User: An arginine on one of the target's strands lies among two tyrosines and two aspartates from a minibinder. The target is a probable acetyltransferase from Hyphomicrobiales.

Target: MTMRQASPDDLQTVTMLTAAAYRPYTELFGSPPIPVTEDYTPRIERGEVWLRDIDGEIAGLTVVERHSDHLMLFSIAVSPAFQGTGHGLAMLEWLEGKAREWVLPEIRLYTNARMERNIALYRAFGFRKRVAGRTRIGQDGPSST

Starting binder: MKKYFYAGVDQLPKQLLPPEDEAKAVEAVEAVREEYSDPDERDERIIEAFEELGFEEVVKYLR

In silico complex, binder last:
Amino acid sequence: MTMRQASPDDLQTVTMLTAAAYRPYTELFGSPPIPVTEDYTPRIERGEVWLRDIDGEIAGLTVVERHSDHLMLFSIAVSPAFQGTGHGLAMLEWLEGKAREWVLPEIRLYTNARMERNIALYRAFGFRKRVAGRTRIGQDGPSST
Amino acid sequence: MKKYFYAGVDQLPKQLLPPEDEAKAVEAVEAVREEYSDPDERDERIIEAFEELGFEEVVKYLR
């Protein structure tokens, strides 16, 4: 098992890794995506932040919300140094295992339609596209823009 | 295990949905989601609404 919950001591790592992983999108959009501007202190306190720790190197992270009838993936980020070597897929496999452990029948996420690399990863893992009126809607997820 | 990613029509590529049509697309999706609760039925009704509005490139993207 290479996934571990973040502790308060991991806050800087979580923040910096997220900013680095999303930088191509920040440049594309002209502003940072929601995960880059998120305050991770309360999410770490709630146990929502998980690190892919490989012998002391943090290859990536995922931020996961447990809801009563679904698991929400708030963010998934692979460190630039580790991209292209299967860590994103491995974290999605871990996420699905978590949903089964928690007996949740559904995994959801919201994404900007222009995050093409992330969408390709989701499709490869079997996520199906659903349509929302706006990228963020209040009825399905906690993320806000 | 059901796995869904939600993409808002308000951030689709402009060549699929021009900015002048964004408000109509958002309104149509929200109306369908308010009337129907089943995700598969919502998707079918959204496609039908977009076809009626003439959003053919968006329909192709959703299929």

What surrounds that arginine?

Expert: It is target Arg130, on one of two strands that pair with the binder's first strand. The binder has 63 residues, so every higher number here belongs to the target. All structures and binding outcomes are computed estimates, untested by experiment.

User: In the binder, Tyr6 touches Arg108, Tyr110 and Arg130, Val9 pairs with Ala132, and Asp40 salt-bridges Arg130. Is predicted binding tighter, looser or the same with Y6A/V9G/D40E?

Expert: Looser than the start, our first incumbent. No reliable pose emerges. Losing the tyrosine ring may matter, but the swaps cannot be separated.

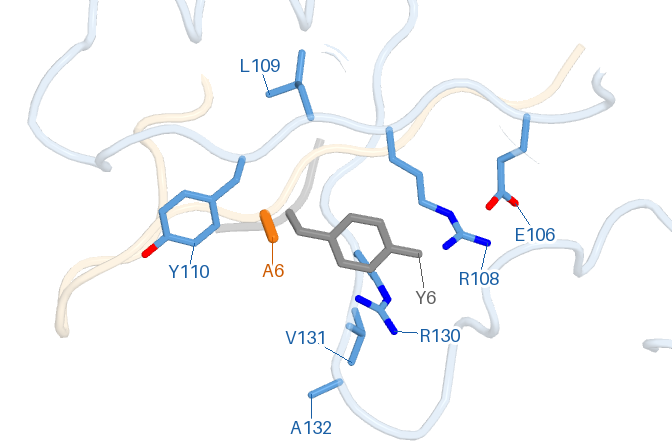
Y6A near Arg108, Tyr110 and Arg130, with the old side chain gray, the new orange and target residues blue. In every panel, a dashed line is a polar contact in that particular model; the discussion ignores those that don't recur across predictions.

User: Phe5 sits against Leu109, Ile119 and Phe127, Ala7 pairs with Arg130 and Ala132, and Tyr61 contacts Lys129. Is F5I/A7R/Y61L a predicted improvement?

Expert: No, a step backward. Its placement is uncertain. An arginine near positively charged Lys129 could be unfavorable, as could the altered packing.

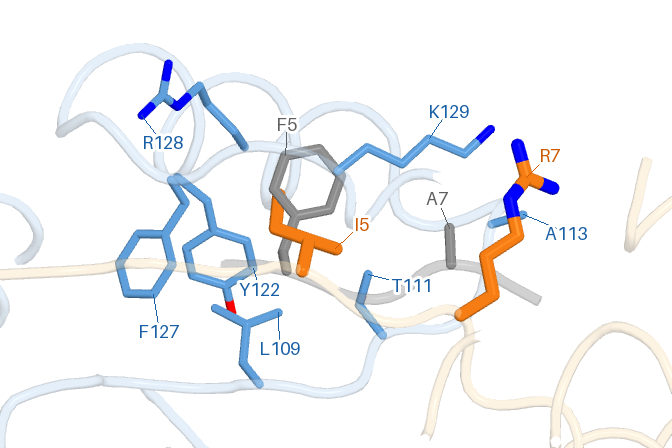
F5I and A7R near target Leu109, Phe127 and Lys129.

User: Terminal Met1 lies against Glu96, Ala99 and Arg100, while Lys2 pairs with Pro105 and Ile107. How does M1F/K2F stack up against the incumbent?

Expert: Behind it on predicted binding, with no dependable geometry. Two rigid rings may fit this polar end of the site less well than flexible chains.

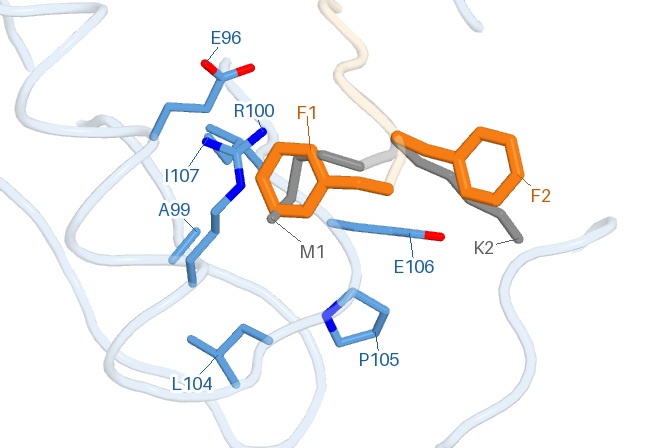
M1F/K2F near target Glu96, Arg100 and Pro105.

User: In the loop, Val9 touches Gly133, and Gln11 hydrogen-bonds to Asn112 and Thr135. Pro39, in the second helix, grazes Arg130. How does V9G/Q11F/P39E affect recognition?

Expert: Predicted recognition looks essentially the same, so the incumbent stays. The binder shifts, Phe11 meets Tyr110 and Gln139, and Gly9 and Glu39 make no lasting contact. New packing may offset lost hydrogen bonds.

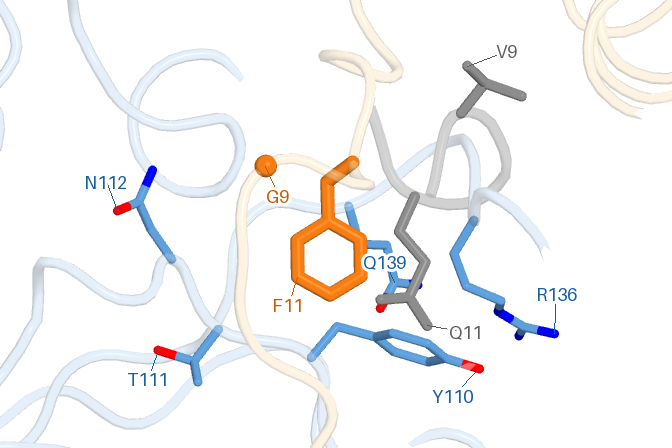
Q11F and V9G near target Tyr110 and Gln139, with the old binder laid onto the new pose.

User: Tyr6 rests on Tyr110, and loop residue Asp10 touches Arg134 and hydrogen-bonds to Thr135. What is the verdict on Y6N/D10R?

Expert: Looser binding is predicted, without a trustworthy pose. Asparagine offers less packing surface, and the new arginine might repel Arg134.

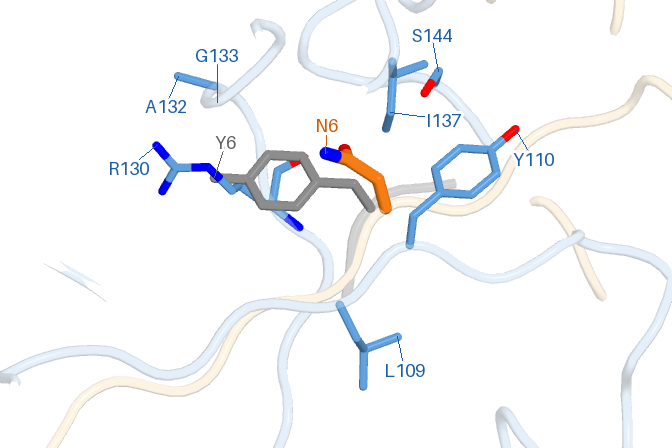
Y6N near target Tyr110, Arg130 and Ala132.

User: Gln11 bonds to Asn112 and Thr135, and Asp43, in the second helix, salt-bridges Arg130. Should Q11A/D43F improve on the incumbent?

Expert: No, it is a predicted step backward. Contacts are unresolved, but neither new side chain can supply those polar interactions, a plausible cost.

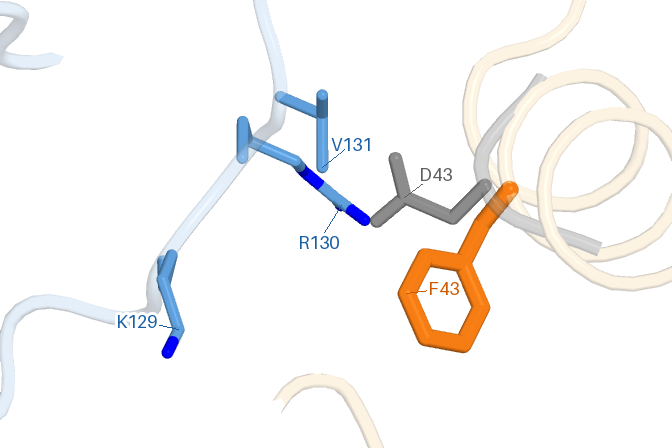
D43F near target Arg130, with the variant laid onto the earlier pose.

User: Phe5 contacts Leu109 and Phe127, Arg33 in the first helix brushes Val131, and Tyr61 in the third meets Lys129. How does F5Y/R33E/Y61P compare?

Expert: It falls behind in the predictions and finds no clear placement. Possibly the hydroxyl suits its greasy surroundings poorly, or proline disturbs the helix.

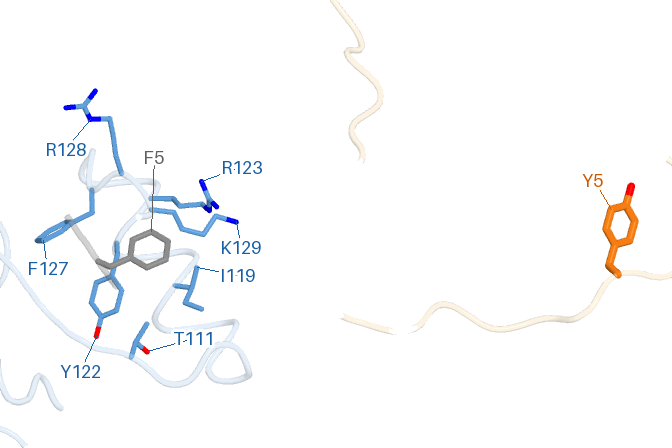
F5Y near target Ile119, Tyr122 and Phe127, superposed on the earlier pose.

User: Lys3 salt-bridges Glu96, Phe5 touches Ile119, and Val9 pairs with Ala132. What does K3D/F5W/V9T do to recognition?

Expert: Predicted recognition suffers, and the arrangement is uncertain. Aspartate could repel Glu96, while tryptophan may be too bulky.

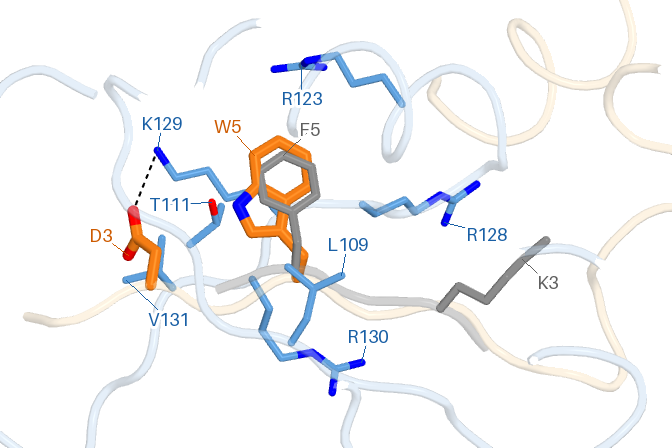
F5W and K3D near target Leu109, Arg123 and Arg128.

User: Tyr6 lies against Arg108 and Arg130, and Leu62, in the third helix, against Val131. Is Y6E/L62R tighter, looser or the same?

Expert: Looser, by prediction, with no convincing pose. Glutamate complements arginine in charge but may not replace a ring's flat surface. Losing leucine's nonpolar contact could also contribute.

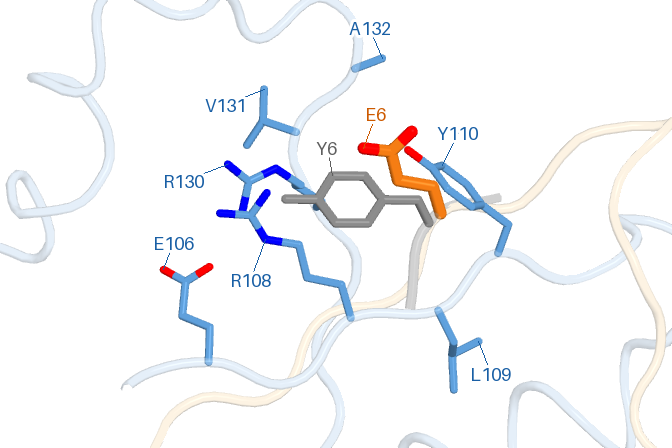
Y6E near target Arg108, Tyr110 and Arg130.

User: Phe5 sits among Leu109, Ile119 and Phe127, while Gly8, ending the strand, only skims Thr111 and Ala132 through Thr135. Is F5L/G8F a predicted improvement?

Expert: Yes, a large one, and it becomes the incumbent. Leu5 keeps the backbone pairing and touches Leu109, Tyr122 and Phe127. Phe8 reaches Tyr110, Ala132 and Arg134. Leucine may fit more comfortably while the ring covers surface that glycine leaves bare, though this trial isolates neither swap.

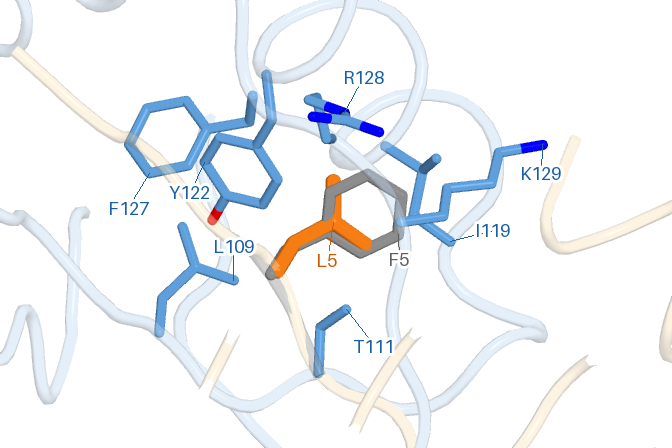
F5L near target Leu109, Tyr122 and Phe127.

User: Tyr6 still touches Arg108, Tyr110 and Arg130, Ala7 makes backbone bonds, and Leu62 contacts Lys129 through Val131. How does Y6D/A7L/L62F stack up?

Expert: Far behind the new incumbent on predicted binding, with no reliable placement. Another setback involving Tyr6 suggests its ring matters, although other swaps always accompany its loss.

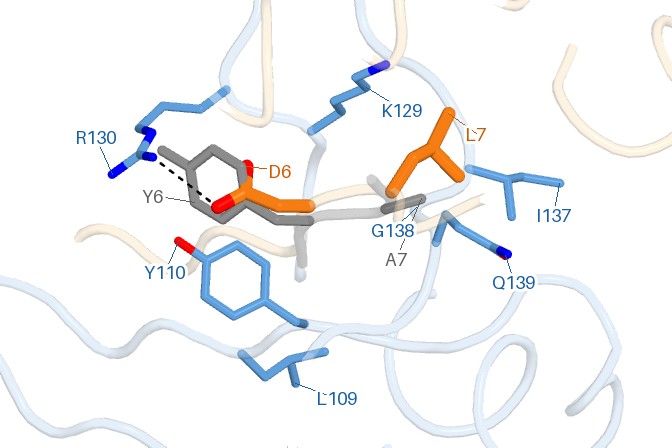
Y6D and A7L near target Tyr110, Lys129 and Arg130.

User: Leu5 nestles against Leu109 and Phe127, and Asp10 bonds to Thr135. How does L5R/D10E affect recognition?

Expert: Predicted recognition suffers greatly, and the pose is unresolved. Burying arginine among nonpolar groups is probably costly, and the longer glutamate may misplace the hydrogen bonds.

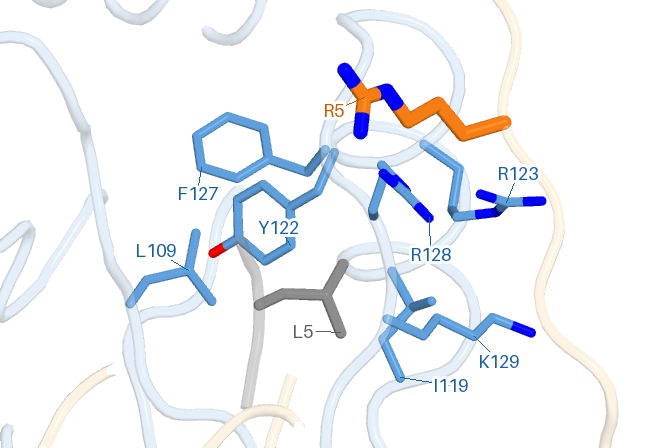
L5R near target Leu109, Tyr122 and Phe127, superposed on the earlier pose.

User: Ala7 pairs with Arg130 and Ala132, and Val9 touches Val131 and pairs with Ala132. What is the verdict on A7L/V9G?

Expert: Much looser predicted binding. Both positions keep their backbone bonds, Leu7 adds contacts with Ala113 and Lys129, and Gly9 loses Val131. Glycine might slacken the loop, but it also appears in the earlier level trial, and the contacts do not explain so large a drop.

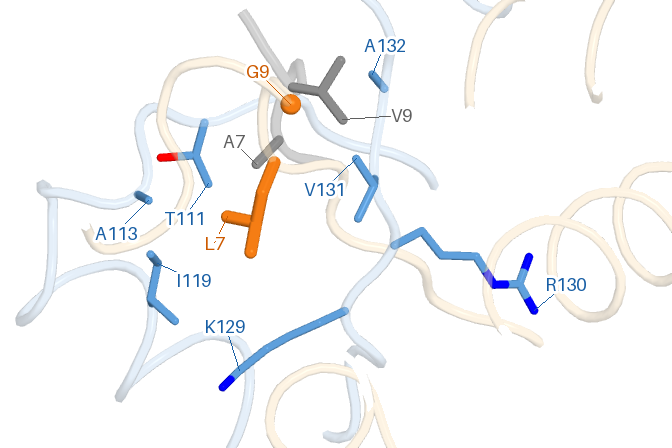
A7L/V9G near target Ala113, Lys129 and Val131.

User: Ala7 pairs with Ala132, Asp10 bonds to Thr135, and Tyr61 rests on Ala113 and Lys129. Is A7W/D10W/Y61S expected to improve binding?

Expert: No, a large step backward is predicted, with no credible pose. The tryptophans may crowd the interface, while Asp10's polar group and Tyr61's ring are lost.

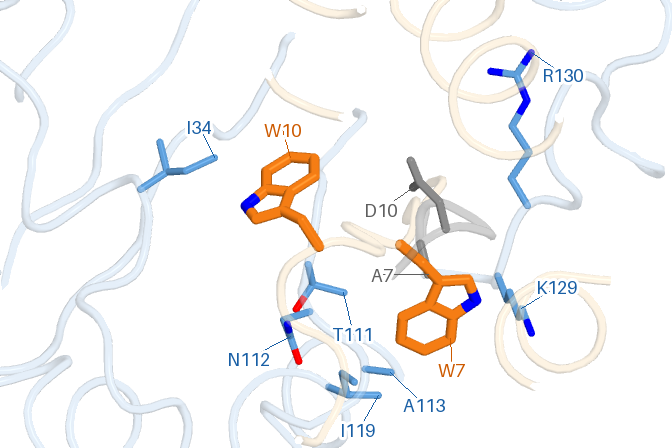
A7W and D10W near target Thr111, Ala113 and Lys129.

User: Phe8 touches Tyr110, Ala132 and Arg134, and Tyr61 touches Ala113 and Lys129. Where does F8K/Y61W stand against the incumbent?

Expert: Ahead on predicted binding, so both swaps carry forward. Lys8 lies against Tyr110 and Thr135. Trp61 keeps tyrosine's partners, including the backbone bond to Lys129. Its broader ring may cover them better, but either swap could be responsible.

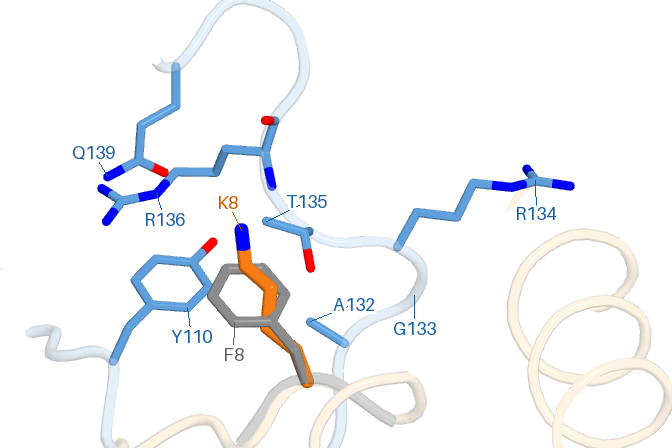
F8K near target Tyr110, Arg134 and Thr135.

User: Ala7 pairs with Arg130 and Ala132, Lys8 contacts Tyr110 and Thr135, and Arg33 has no consistent target partner. How does A7L/K8F/R33L affect recognition?

Expert: Predicted recognition improves, making this the incumbent. Leu7 retains the pairing and meets Thr111, Ala113 and Lys129. Phe8 covers Tyr110, Ala132, Thr135 and Ser144, while Leu33 just grazes Ala132 and Gly133. Added nonpolar packing is a plausible cause. Since A7L also appears in losing variants, its value may depend on the accompanying swaps.

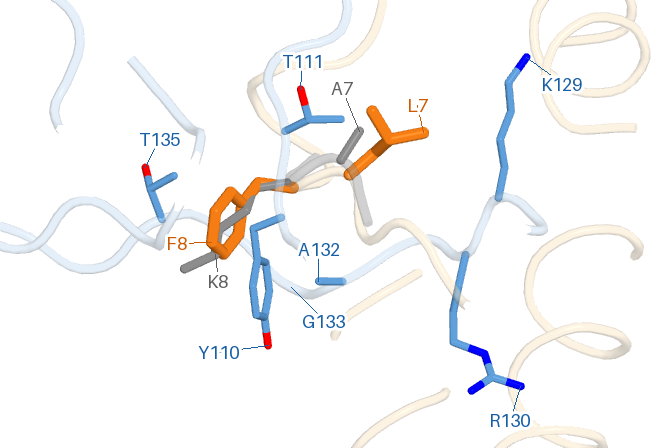
K8F and A7L near target Tyr110, Thr111 and Lys129.

User: Which design is best overall?

Expert: That incumbent, which differs from the start by F5L/A7L/G8F/R33L/Y61W. It has far better predicted binding and a confidently modeled interface.

Final binder: MKKYLYLFVDQLPKQLLPPEDEAKAVEAVEAVLEEYSDPDERDERIIEAFEELGFEEVVKWLR

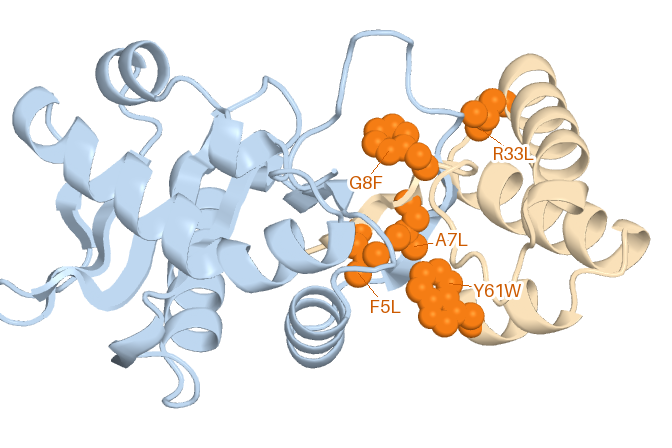
The final complex, with the target pale blue, the binder pale orange and side chains differing from the start as orange spheres.

User: What does this target want from a binder?

Expert: The predictions favor a strand whose backbone, from binder positions 2 through 7, pairs with the target on both sides. Along it, they favor Lys3 opposite Glu96, leucine at 5 against Leu109 and Phe127, and tyrosine at 6 beside Arg108 and Tyr110. Position 8 appears to want a substantial side chain reaching Tyr110, with phenylalanine and lysine both present in improved designs. Leucine at 7 fits alongside Phe8, Val9 and Leu33.

Around the strand, the favored design keeps Met1 against Ala99, Asp10 bonded to Thr135, Asp40 and Asp43 paired with Arg130, and an aromatic ring at 61 against Lys129.

The predictions disfavor variants that replace Tyr6 or Asp10, put charge or a larger ring at 5, place rings at 1 and 2, or remove the ring at 61. Because every trial combines swaps, each of these preferences remains an inference.